# Substitutions in an antibody Fv against a DUF951 protein

The target is a DUF951 domain-containing protein from Bacillota.

Target sequence: MKQEYTVGDIVETKKPHPCGSREWEITRTGADYKIKCQGCGRIVMLSYPDFIRRVKRITKKNGQA

Starting Fv, with VH and VL each numbered sequentially: VH: QVQLVQSGAEVKKPGSSVKVSCKASGGSIGTDVFSWVRQAPGQGLEWMGWIDSEFGEINYAQKFQGRVIITADESSNTAYMELNSLKSEDTAVYYCAKAEESSGLSLKNYYGAGFAIWGQGTMVTVSS VL: DIVLTQTPLSLPVSLGDQASISCRSSQSFRNPKLKTTLHWYLQKPGQSPKLLIYKASNRASGVPDRFSGSGSGTDFTLKISRVEAEDLGVYFCSQLNPQLPTTFGAGTKLELK

Folding the sequences together gives this model.
């Protein structure tokens, strides 16, 4: 039930970044998450509640092919 | 179709501040980039900055860094631009603009859609 | 910042003429790291700008086919095959880039001779 998010995971968001990409690499976890847009490289910071509300799914776990 | 309706004209003294509103109707501001663009009388268009409240991103043109505050309130579906420490050179029409959300275009891509939807403009006059 | 240079700044025409407006970029749009796109707007007197062409060559909704855009790299052109009275005004090119400030050309005023 509880989804575990780790640094290096690739997630898809429900809405795209302004560059058009929906894919983000998690670069920091905790009370705030930093995520890096895979389309343009911009890094944004979201509170944990905001991050959870925006994420659709993990598309690639860190350390998996 | 989404419309952007801006607040009315303002006359300000040098050193004061102005806050221009831009209300979206027929759509949501929470999924779009909103840009602010101004035009001094007889001059061209000058981009001031943009906001994407979905990801908490705000970008200001260097010229306005430190004087401009761009915000959005999703509950009222309204974007705001506040310009502080006004000078006579800030006399201009101020526009809000966004990409179109609902067409055959790739509208969720800021760089690919252009500004299809503009507010009517807000004249701000700064004079002593 | 990407500088856009428009020529001419003023373009006097007669109705029915063909018109051509140039926009030259200080940086090539073929650079894949920039992810930059070029757009064209018309601002009629007393009105807000209106989008004409997006991504250099695509007409926005409701734009007549007498308007066409072309170009790539650093050189872009807007053409009007037969100027009508409703086409008069100031034309701006612009570039959008998710990592760089948006910039506009200085404008080209299309006006009657």
């Amino acid at each position: 039930m509880k989804q575990e998010y780790t640094v290096g995971d690739i997630v898809e968001t429900k809405k795209p970044h302004p560059c058009g990409s929906r894919e983000w690499e998690i670069t920091r976890t905790g009370a705030d998450y930093k995520i890096k847009c895979q389309g343009c490289g911009r890094i944004v910071m979201l509170s944990y509640p905001d991050f959870i509300r925006r994420v659709k799914r993990i598309t690639k776990k860190n350390g998996q092919a | 179709q989404v419309q952007l309706v801006q607040s009315g004209a303002e006359v300000k003294k040098p050193g004061s501040s102005v806050k221009v509103s831009c209300k979206a109707s027929g759509g949501s501001i929470g999924t779009d980039v909103f840009s602010w663009v101004r035009q001094a009388p007889g001059q061209g268009l000058e981009w001031m900055g943009w906001i994407d409240s979905e990801f908490g991103e705000i970008n200001y043109a260097q010229k306005f860094q430190g004087r401009v505050i761009i915000t959005a309130d999703e509950s009222s579906n309204t974007a705001y631009m506040e310009l502080n420490s006004l000078k006579s050179e800030d006399t201009a029409v101020y526009y809000c603009a966004k990409a179109e959300e609902s067409s055959g275009l790739s509208l969720k891509n800021y760089y690919g859609a252009g500004f299809a939807i503009w507010g009517q403009g807000t004249m701000v006059t700064v004079s002593s | 910042d990407i500088v856009l240079t428009q020529t001419p700044l003023s373009l006097p025409v007669s109705l029915g003429d063909q018109a051509s407006i140039s926009c030259r970029s200080s940086q090539s749009f073929r650079n894949p790291k920039l992810k930059t796109t070029l757009h064209w707007y018309l601002q009629k007197p007393g009105q807000s700008p209106k989008l004409l062409i997006y991504k250099a060559s695509n007409r926005a909704s409701g734009v007549p086919d007498r308007f066409s855009g072309s170009g790539s790299g650093t050189d872009f052109t807007l053409k009007i095959s037969r100027v009508e009275a409703e086409d008069l005004g100031v034309y701006f090119c612009s570039q959008l880039n998710p990592q760089l400030p948006t910039t506009f050309g200085a404008g080209t005023k299309l006006e009657l001779k």

All structures and outcomes here come from computation, not laboratory measurement.

## Trial 1: VH Trp50Arg

VH Trp50Arg weakens predicted binding, so the starting Fv remains the working design. The CDR-H2 tryptophan rests against target Pro18, a favorable pairing of aromatic face and proline ring. Losing it may be the cost in this background, but the variant cannot be placed reliably enough to tell.

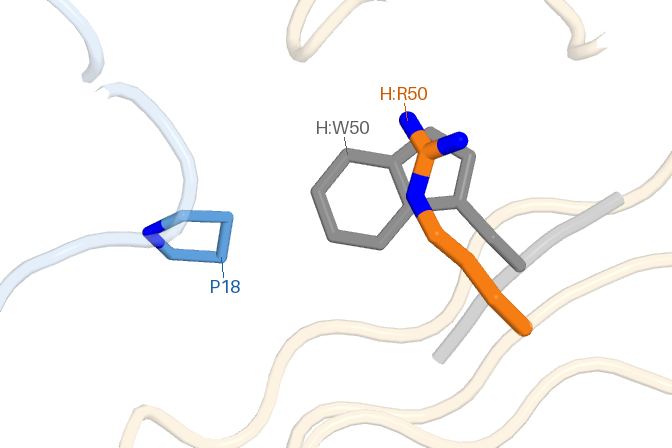
VH Trp50Arg beside target Pro18, with the old side chain gray, the new one orange and the target blue. Only one of the repeated predictions is pictured each time, with dashes for its possible hydrogen bonds; some don't hold up in repeat predictions, and the text doesn't count them.

## Trial 2: VH Phe55Asp, Glu57Asp and Tyr111Trp

With VH Phe55Asp, Glu57Asp and Tyr111Trp, predicted binding is weaker, and the set is dropped. VH Phe55 normally sits among target Thr13, Pro16, His17, Trp24 and Val44. VH Glu57 hydrogen-bonds to target His17 and forms a salt bridge with Arg42, while VH Tyr111, in CDR-H3, meets target Cys19.

The new contacts are uncertain. A carboxylate probably suits the largely nonpolar Phe55 site poorly, though any of the three could contribute.

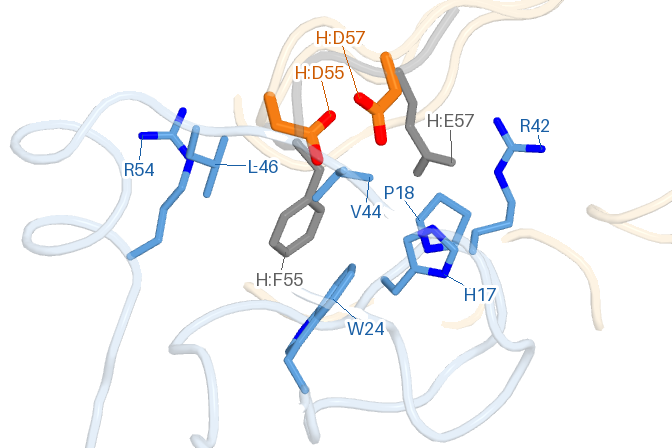
VH Phe55Asp and Glu57Asp laid onto the earlier pose, near target His17, Trp24, Arg42 and Val44.

## Trial 3: VH Trp50Arg, Glu54Tyr and Gly56Phe

Combining VH Trp50Arg, Glu54Tyr and Gly56Phe makes predicted binding stronger and gives a new working design. VH Tyr54 gives up the glutamate's salt bridge to target Arg54 but keeps the backbone hydrogen bond to it. It still lies against target Lys15 and Arg54, and adds a hydrogen bond to the Lys15 backbone. VH Phe56 reaches target Leu46 and Asp50, where glycine made no lasting contact.

VH positions 50 and 52 both lose touch with target Pro18. Since Trp50Arg alone was unfavorable, the new rings probably supply the gain, though their shares cannot be separated.

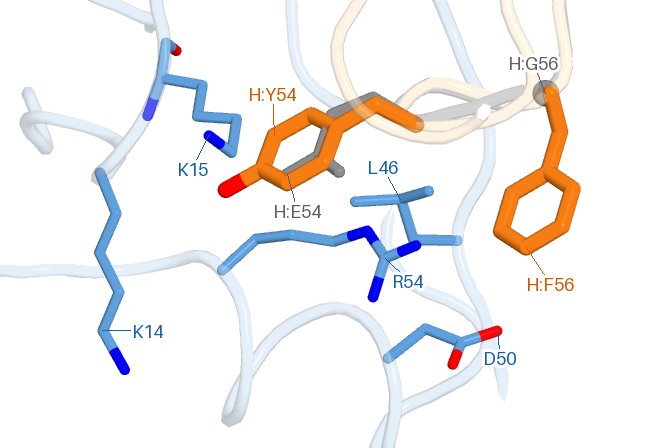
VH Glu54Tyr and Gly56Phe with target Lys15, Leu46, Asp50 and Arg54.

## Trial 4: VH Phe55Thr, Ser106Gln and Leu107Ser

VH Phe55Thr, Ser106Gln and Leu107Ser leave predicted binding much weaker, and none is kept. The variant has no dependable pose. Beforehand, neither CDR-H3 residue steadily engages the target, whereas VH Phe55 touches target Thr13, Pro16, His17, Pro18 and Trp24. Suspicion therefore falls on threonine, which is too small to cover the same surface.

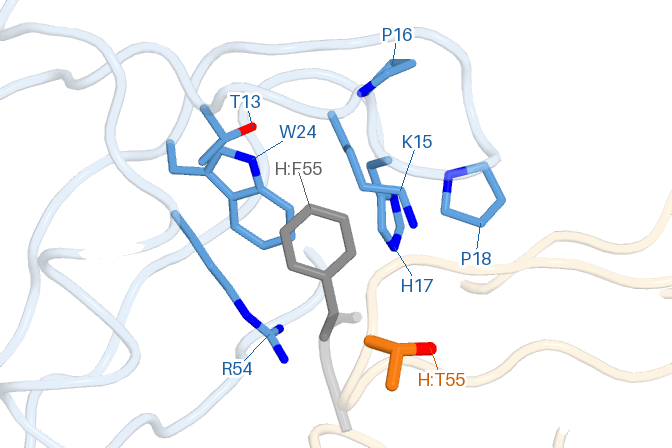
VH Phe55Thr with target Thr13, Pro16, His17, Pro18 and Trp24.

## Trial 5: VH Tyr110Trp

After VH Tyr110Trp, predicted binding is about the same, and tyrosine stays. The tyrosine lies against target Pro18 and shares a backbone hydrogen bond with it, while tryptophan only grazes it. Elsewhere, VL Gln99 gains contact with target Cys19 and VH Glu57 loses target Val44. These shifts may cancel, or this position may matter little.

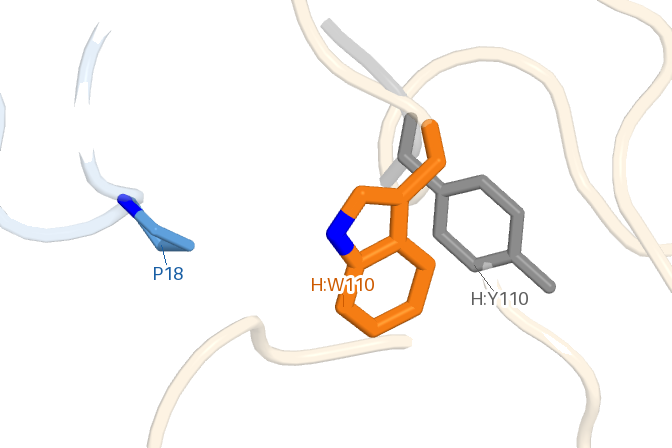
VH Tyr110Trp near target Pro18, with the old binder laid onto the new pose.

## Trial 6: VH Tyr54Glu, Asn109Gly and Tyr111Phe

Together, VH Tyr54Glu, Asn109Gly and Tyr111Phe sharply weaken predicted binding and are discarded. The reversion removes the ring lying on target Lys15 and Arg54. VH Asn109 had touched target Cys19 and Gly20 and hydrogen-bonded to the Cys19 backbone, and glycine there may loosen CDR-H3. Without a trustworthy model of the variant complex, the cause stays open.

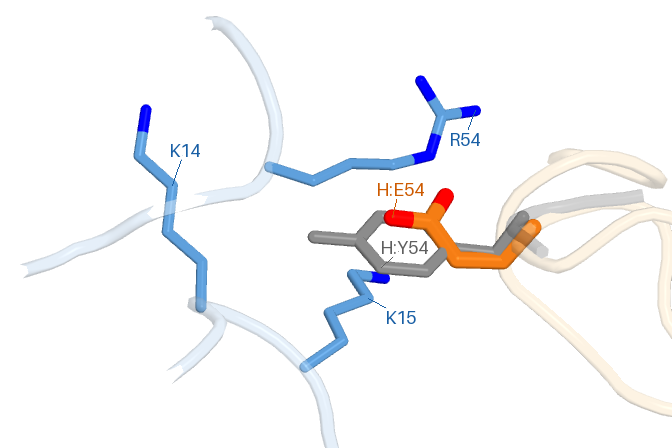
VH Tyr54Glu with target Lys14, Lys15 and Arg54.

## Trial 7: VH Phe56Tyr, Ser106Tyr and Tyr110Asn

VH Phe56Tyr, Ser106Tyr and Tyr110Asn leave predicted binding essentially unchanged, so the working design stands. VH Tyr56 keeps contact with target Leu46 and hydrogen-bonds to Asp50, and VH Tyr106 brushes target Lys15. Meanwhile, VH Asn110 lets go of target Pro18, and VL Pro98 of target Cys19. Either ring seems acceptable at VH 56, although offsetting effects are possible.

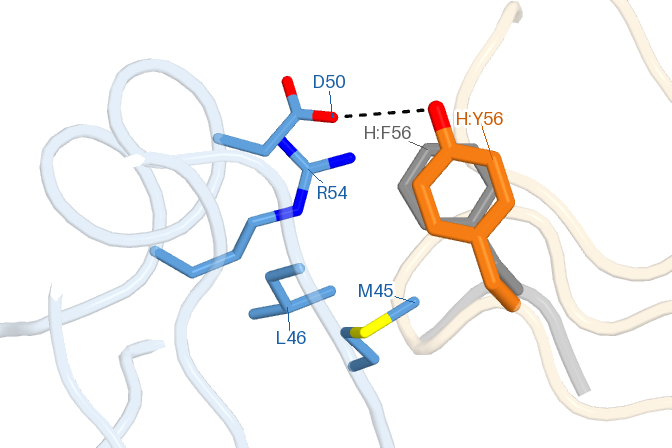
VH Phe56Tyr with target Met45, Leu46, Asp50 and Arg54.

## Trial 8: VH Phe55Tyr, Asn109Phe and Tyr111Ser

With VH Phe55Tyr, Asn109Phe and Tyr111Ser, predicted binding is far weaker, and the set is left behind. No clear pose emerges. The added hydroxyl may fit poorly around target Pro16 and Trp24, but both CDR-H3 substitutions replace residues touching target Cys19, so it cannot be singled out.

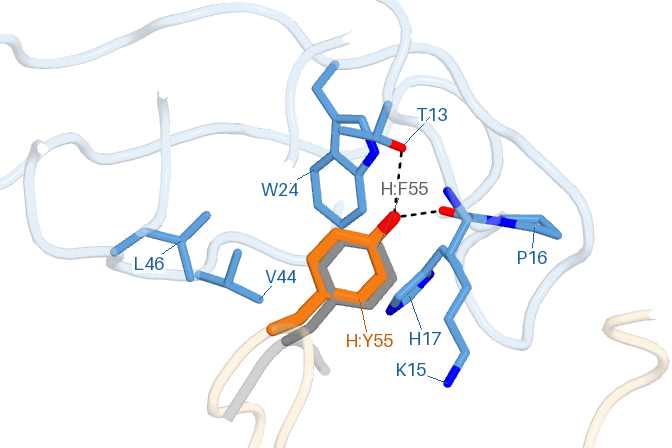
VH Phe55Tyr with target Thr13, Pro16, His17, Trp24 and Val44.

## Trial 9: VH Tyr54Asp and Tyr111Trp, VL Gln99Met

VH Tyr54Asp and Tyr111Trp plus VL Gln99Met give much weaker predicted binding and are not adopted. Aspartate complements the charge of target Lys15 and Arg54 but lacks a broad face to lay against them. Methionine lacks the amide of VL Gln99, a residue that hydrogen-bonds to the target Cys40 backbone. Both explanations are tentative because the variant's placement is unresolved.

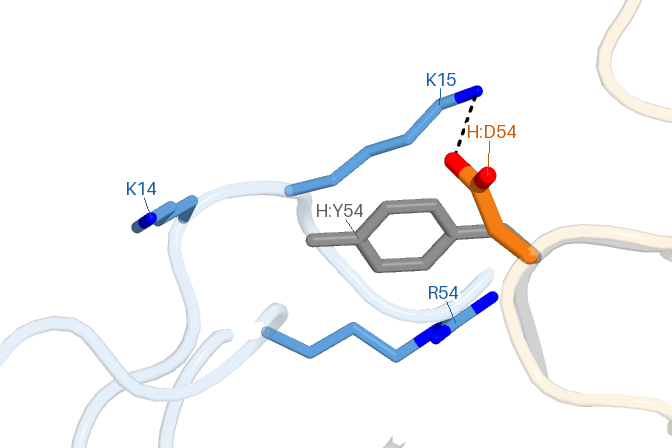
VH Tyr54Asp with target Lys14, Lys15 and Arg54.

## Trial 10: VL Pro98Leu

VL Pro98Leu makes predicted binding much stronger and joins the working design. The local contacts do not explain why: this CDR-L3 proline touches target Cys19, while leucine has no stable partner in this model.

Elsewhere, VH Arg50 and Asp52 settle against target Pro18, and VH Asp32 forms a salt bridge with target Lys15, although VH Glu57 loses its bridge to target Arg42. Removing proline's backbone constraint may let the whole Fv seat differently.

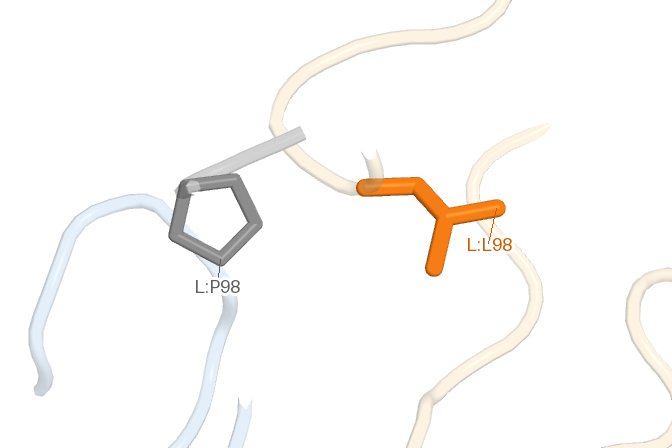
VL Pro98Leu, with the old binder laid onto the new pose and no target residue close enough to draw.

## Trial 11: VH Tyr54Phe, Phe56Ile and Tyr111Phe

VH Tyr54Phe, Phe56Ile and Tyr111Phe weaken predicted binding, so the working design is retained. VH Phe54 preserves the tyrosine's contacts. VH Ile56, however, holds only target Leu46, where the ring also reached Asp50 and Arg54, and VH positions 111 and 50 lose target Pro18.

New salt bridges join VH Glu57 to target Arg42 and VH Glu74 to target Arg54. The lost packing apparently outweighs them.

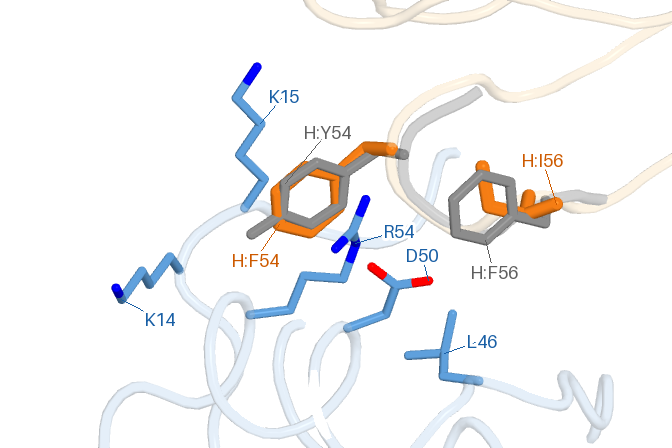
VH Tyr54Phe and Phe56Ile with target Lys15, Leu46, Asp50 and Arg54.

## Trial 12: VH Tyr111Gln, VL Lys33Tyr and Leu100Phe

When VH Tyr111Gln accompanies VL Lys33Tyr and Leu100Phe, predicted binding is far weaker, and all three are dropped. VH 111 comes away from target Pro18, and VL 100 from target Arg42.

CDR-L1 gains contacts: VL Tyr33 lies against target Gly20, Ser21 and Gly39, where lysine only skimmed Gln38 and Gly39, and VL Asn31 and Leu34 engage target Cys19. These additions seem a poor exchange for what is lost.

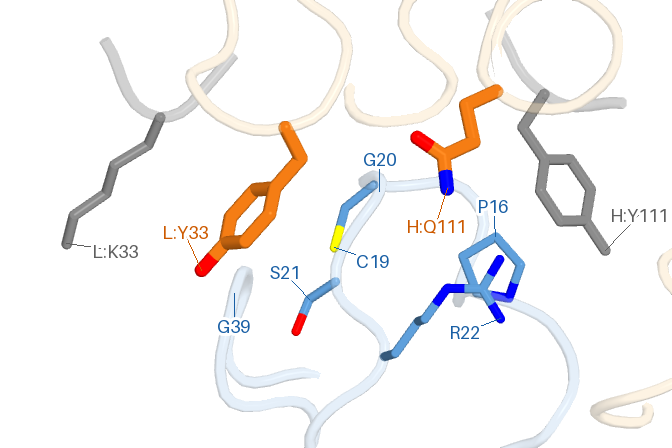
VL Lys33Tyr and VH Tyr111Gln near target Cys19, Gly20, Ser21 and Gly39, with the old binder laid onto the new pose.

## Trial 13: VH Tyr111His

VH Tyr111His makes little difference to predicted binding and is not carried forward. Tyrosine's packing against target Pro18 gives way to a faint touch on Cys19. That packing thus looks dispensable here, which cautions against blaming VH 111 alone for the earlier combined losses.

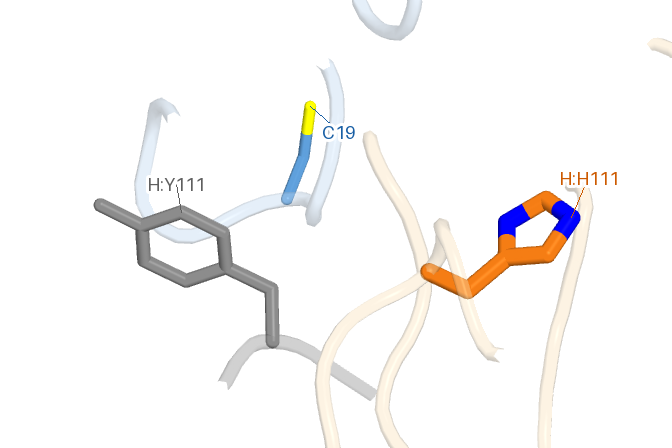
VH Tyr111His near target Cys19, with the old binder laid onto the new pose.

## Trial 14: VH Asp52Val, Ser53Gln and Tyr110His

VH Asp52Val, Ser53Gln and Tyr110His strengthen predicted binding, and all enter the working design. VH Val52 meets target Pro18 as aspartate did, and VH Gln53 loses serine's marginal contact with target Arg54. VH His110 lightly touches target His17 and Pro18, where tyrosine had become disengaged, and VH Glu57 gains packing against His17.

A nonpolar valine plausibly suits the proline ring better than a carboxylate, but no variant isolates it.

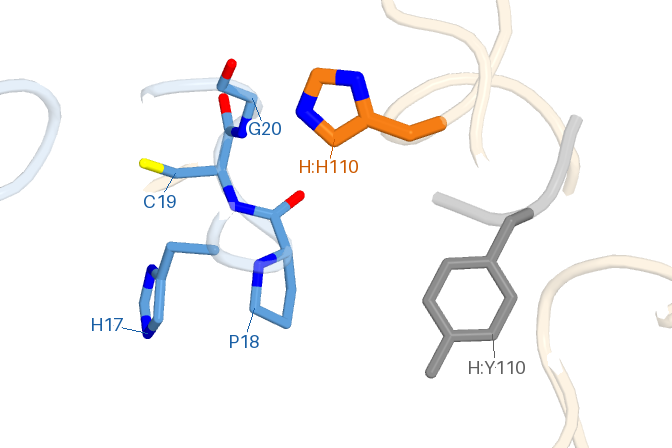
VH Tyr110His near target His17, Pro18, Cys19 and Gly20, with the old binder laid onto the new pose.

## Trial 15: VH Phe55Leu

With VH Phe55Leu alone, predicted binding is much weaker, so phenylalanine stays. Leucine still reaches target His17 and Trp24 but loses Thr13, Pro16 and Val44. Hydrophobicity alone appears insufficient: the site seems to need the ring's size and flat shape, consistent with the earlier sets that replaced it.

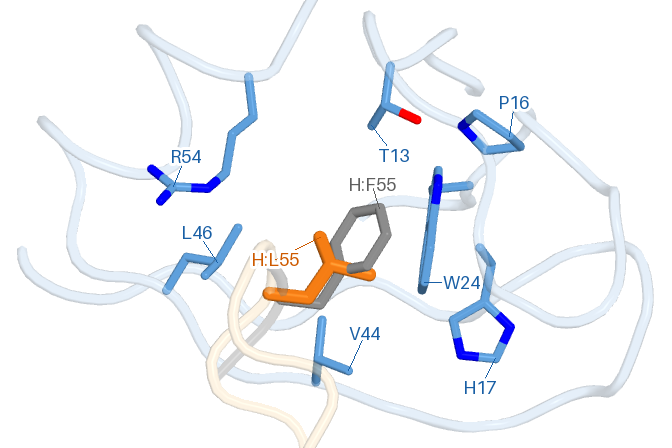
VH Phe55Leu with target Thr13, Pro16, His17, Trp24 and Val44.

## Trial 16: VH Asn59Pro

VH Asn59Pro yields weaker predicted binding and is set aside. Both residues make only glancing contact with target Arg42. VH Glu57 regains its salt bridge to that arginine, while VH Tyr111 loses target Cys19. The contacts offer no clear explanation, though proline may strain the CDR-H2 backbone.

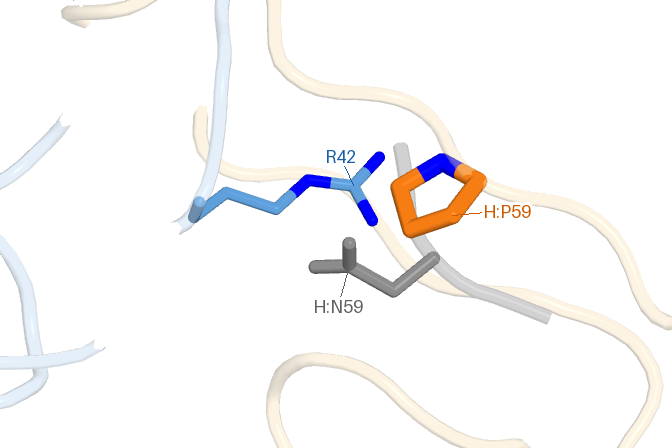
VH Asn59Pro with target Arg42.

## The resulting design

The best design overall comes from trial 14, with much stronger predicted binding than the start and a confidently modelled interface. It carries VH Trp50Arg, Asp52Val, Ser53Gln, Glu54Tyr, Gly56Phe and Tyr110His, plus VL Pro98Leu.

Final sequence: VH: QVQLVQSGAEVKKPGSSVKVSCKASGGSIGTDVFSWVRQAPGQGLEWMGRIVQYFFEINYAQKFQGRVIITADESSNTAYMELNSLKSEDTAVYYCAKAEESSGLSLKNHYGAGFAIWGQGTMVTVSS VL: DIVLTQTPLSLPVSLGDQASISCRSSQSFRNPKLKTTLHWYLQKPGQSPKLLIYKASNRASGVPDRFSGSGSGTDFTLKISRVEAEDLGVYFCSQLNLQLPTTFGAGTKLELK

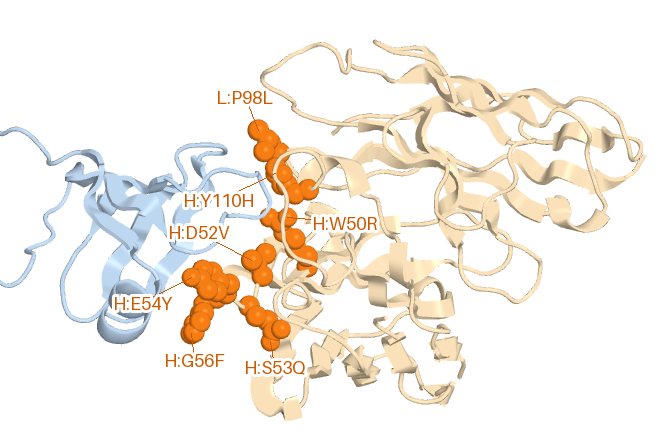
The whole final complex, with the target pale blue, the binder pale orange and side chains that differ from the start as orange spheres.

## What this target wants

The predictions favor an aromatic CDR-H2 centered on VH Phe55, which covers target Thr13, Pro16, His17, Trp24 and Val44. Beside it, they favor a ring at VH 54 against target Lys15 and Arg54, and phenylalanine or perhaps tyrosine at VH 56 over target Leu46 and Asp50. VH Glu57 supplies a hydrogen bond to target His17.

Around that core, VH Val52 and Arg50 meet target Pro18, although the arginine lies near the like-charged target Arg42 and shows no benefit by itself. Leucine is strongly preferred over proline at VL 98 and touches target Cys19 and Cys40 in the final model. VH Tyr111 also meets target Cys19, and VL Leu100 rests against target Arg42. VH 110 and 111 each tolerate at least one other ring.

The predictions argue against shrinking VH Phe55 or placing proline at VH 59 and, less directly, against acidic residues at VH 54. They also discourage trading established packing for extra salt bridges or CDR-L1 contacts.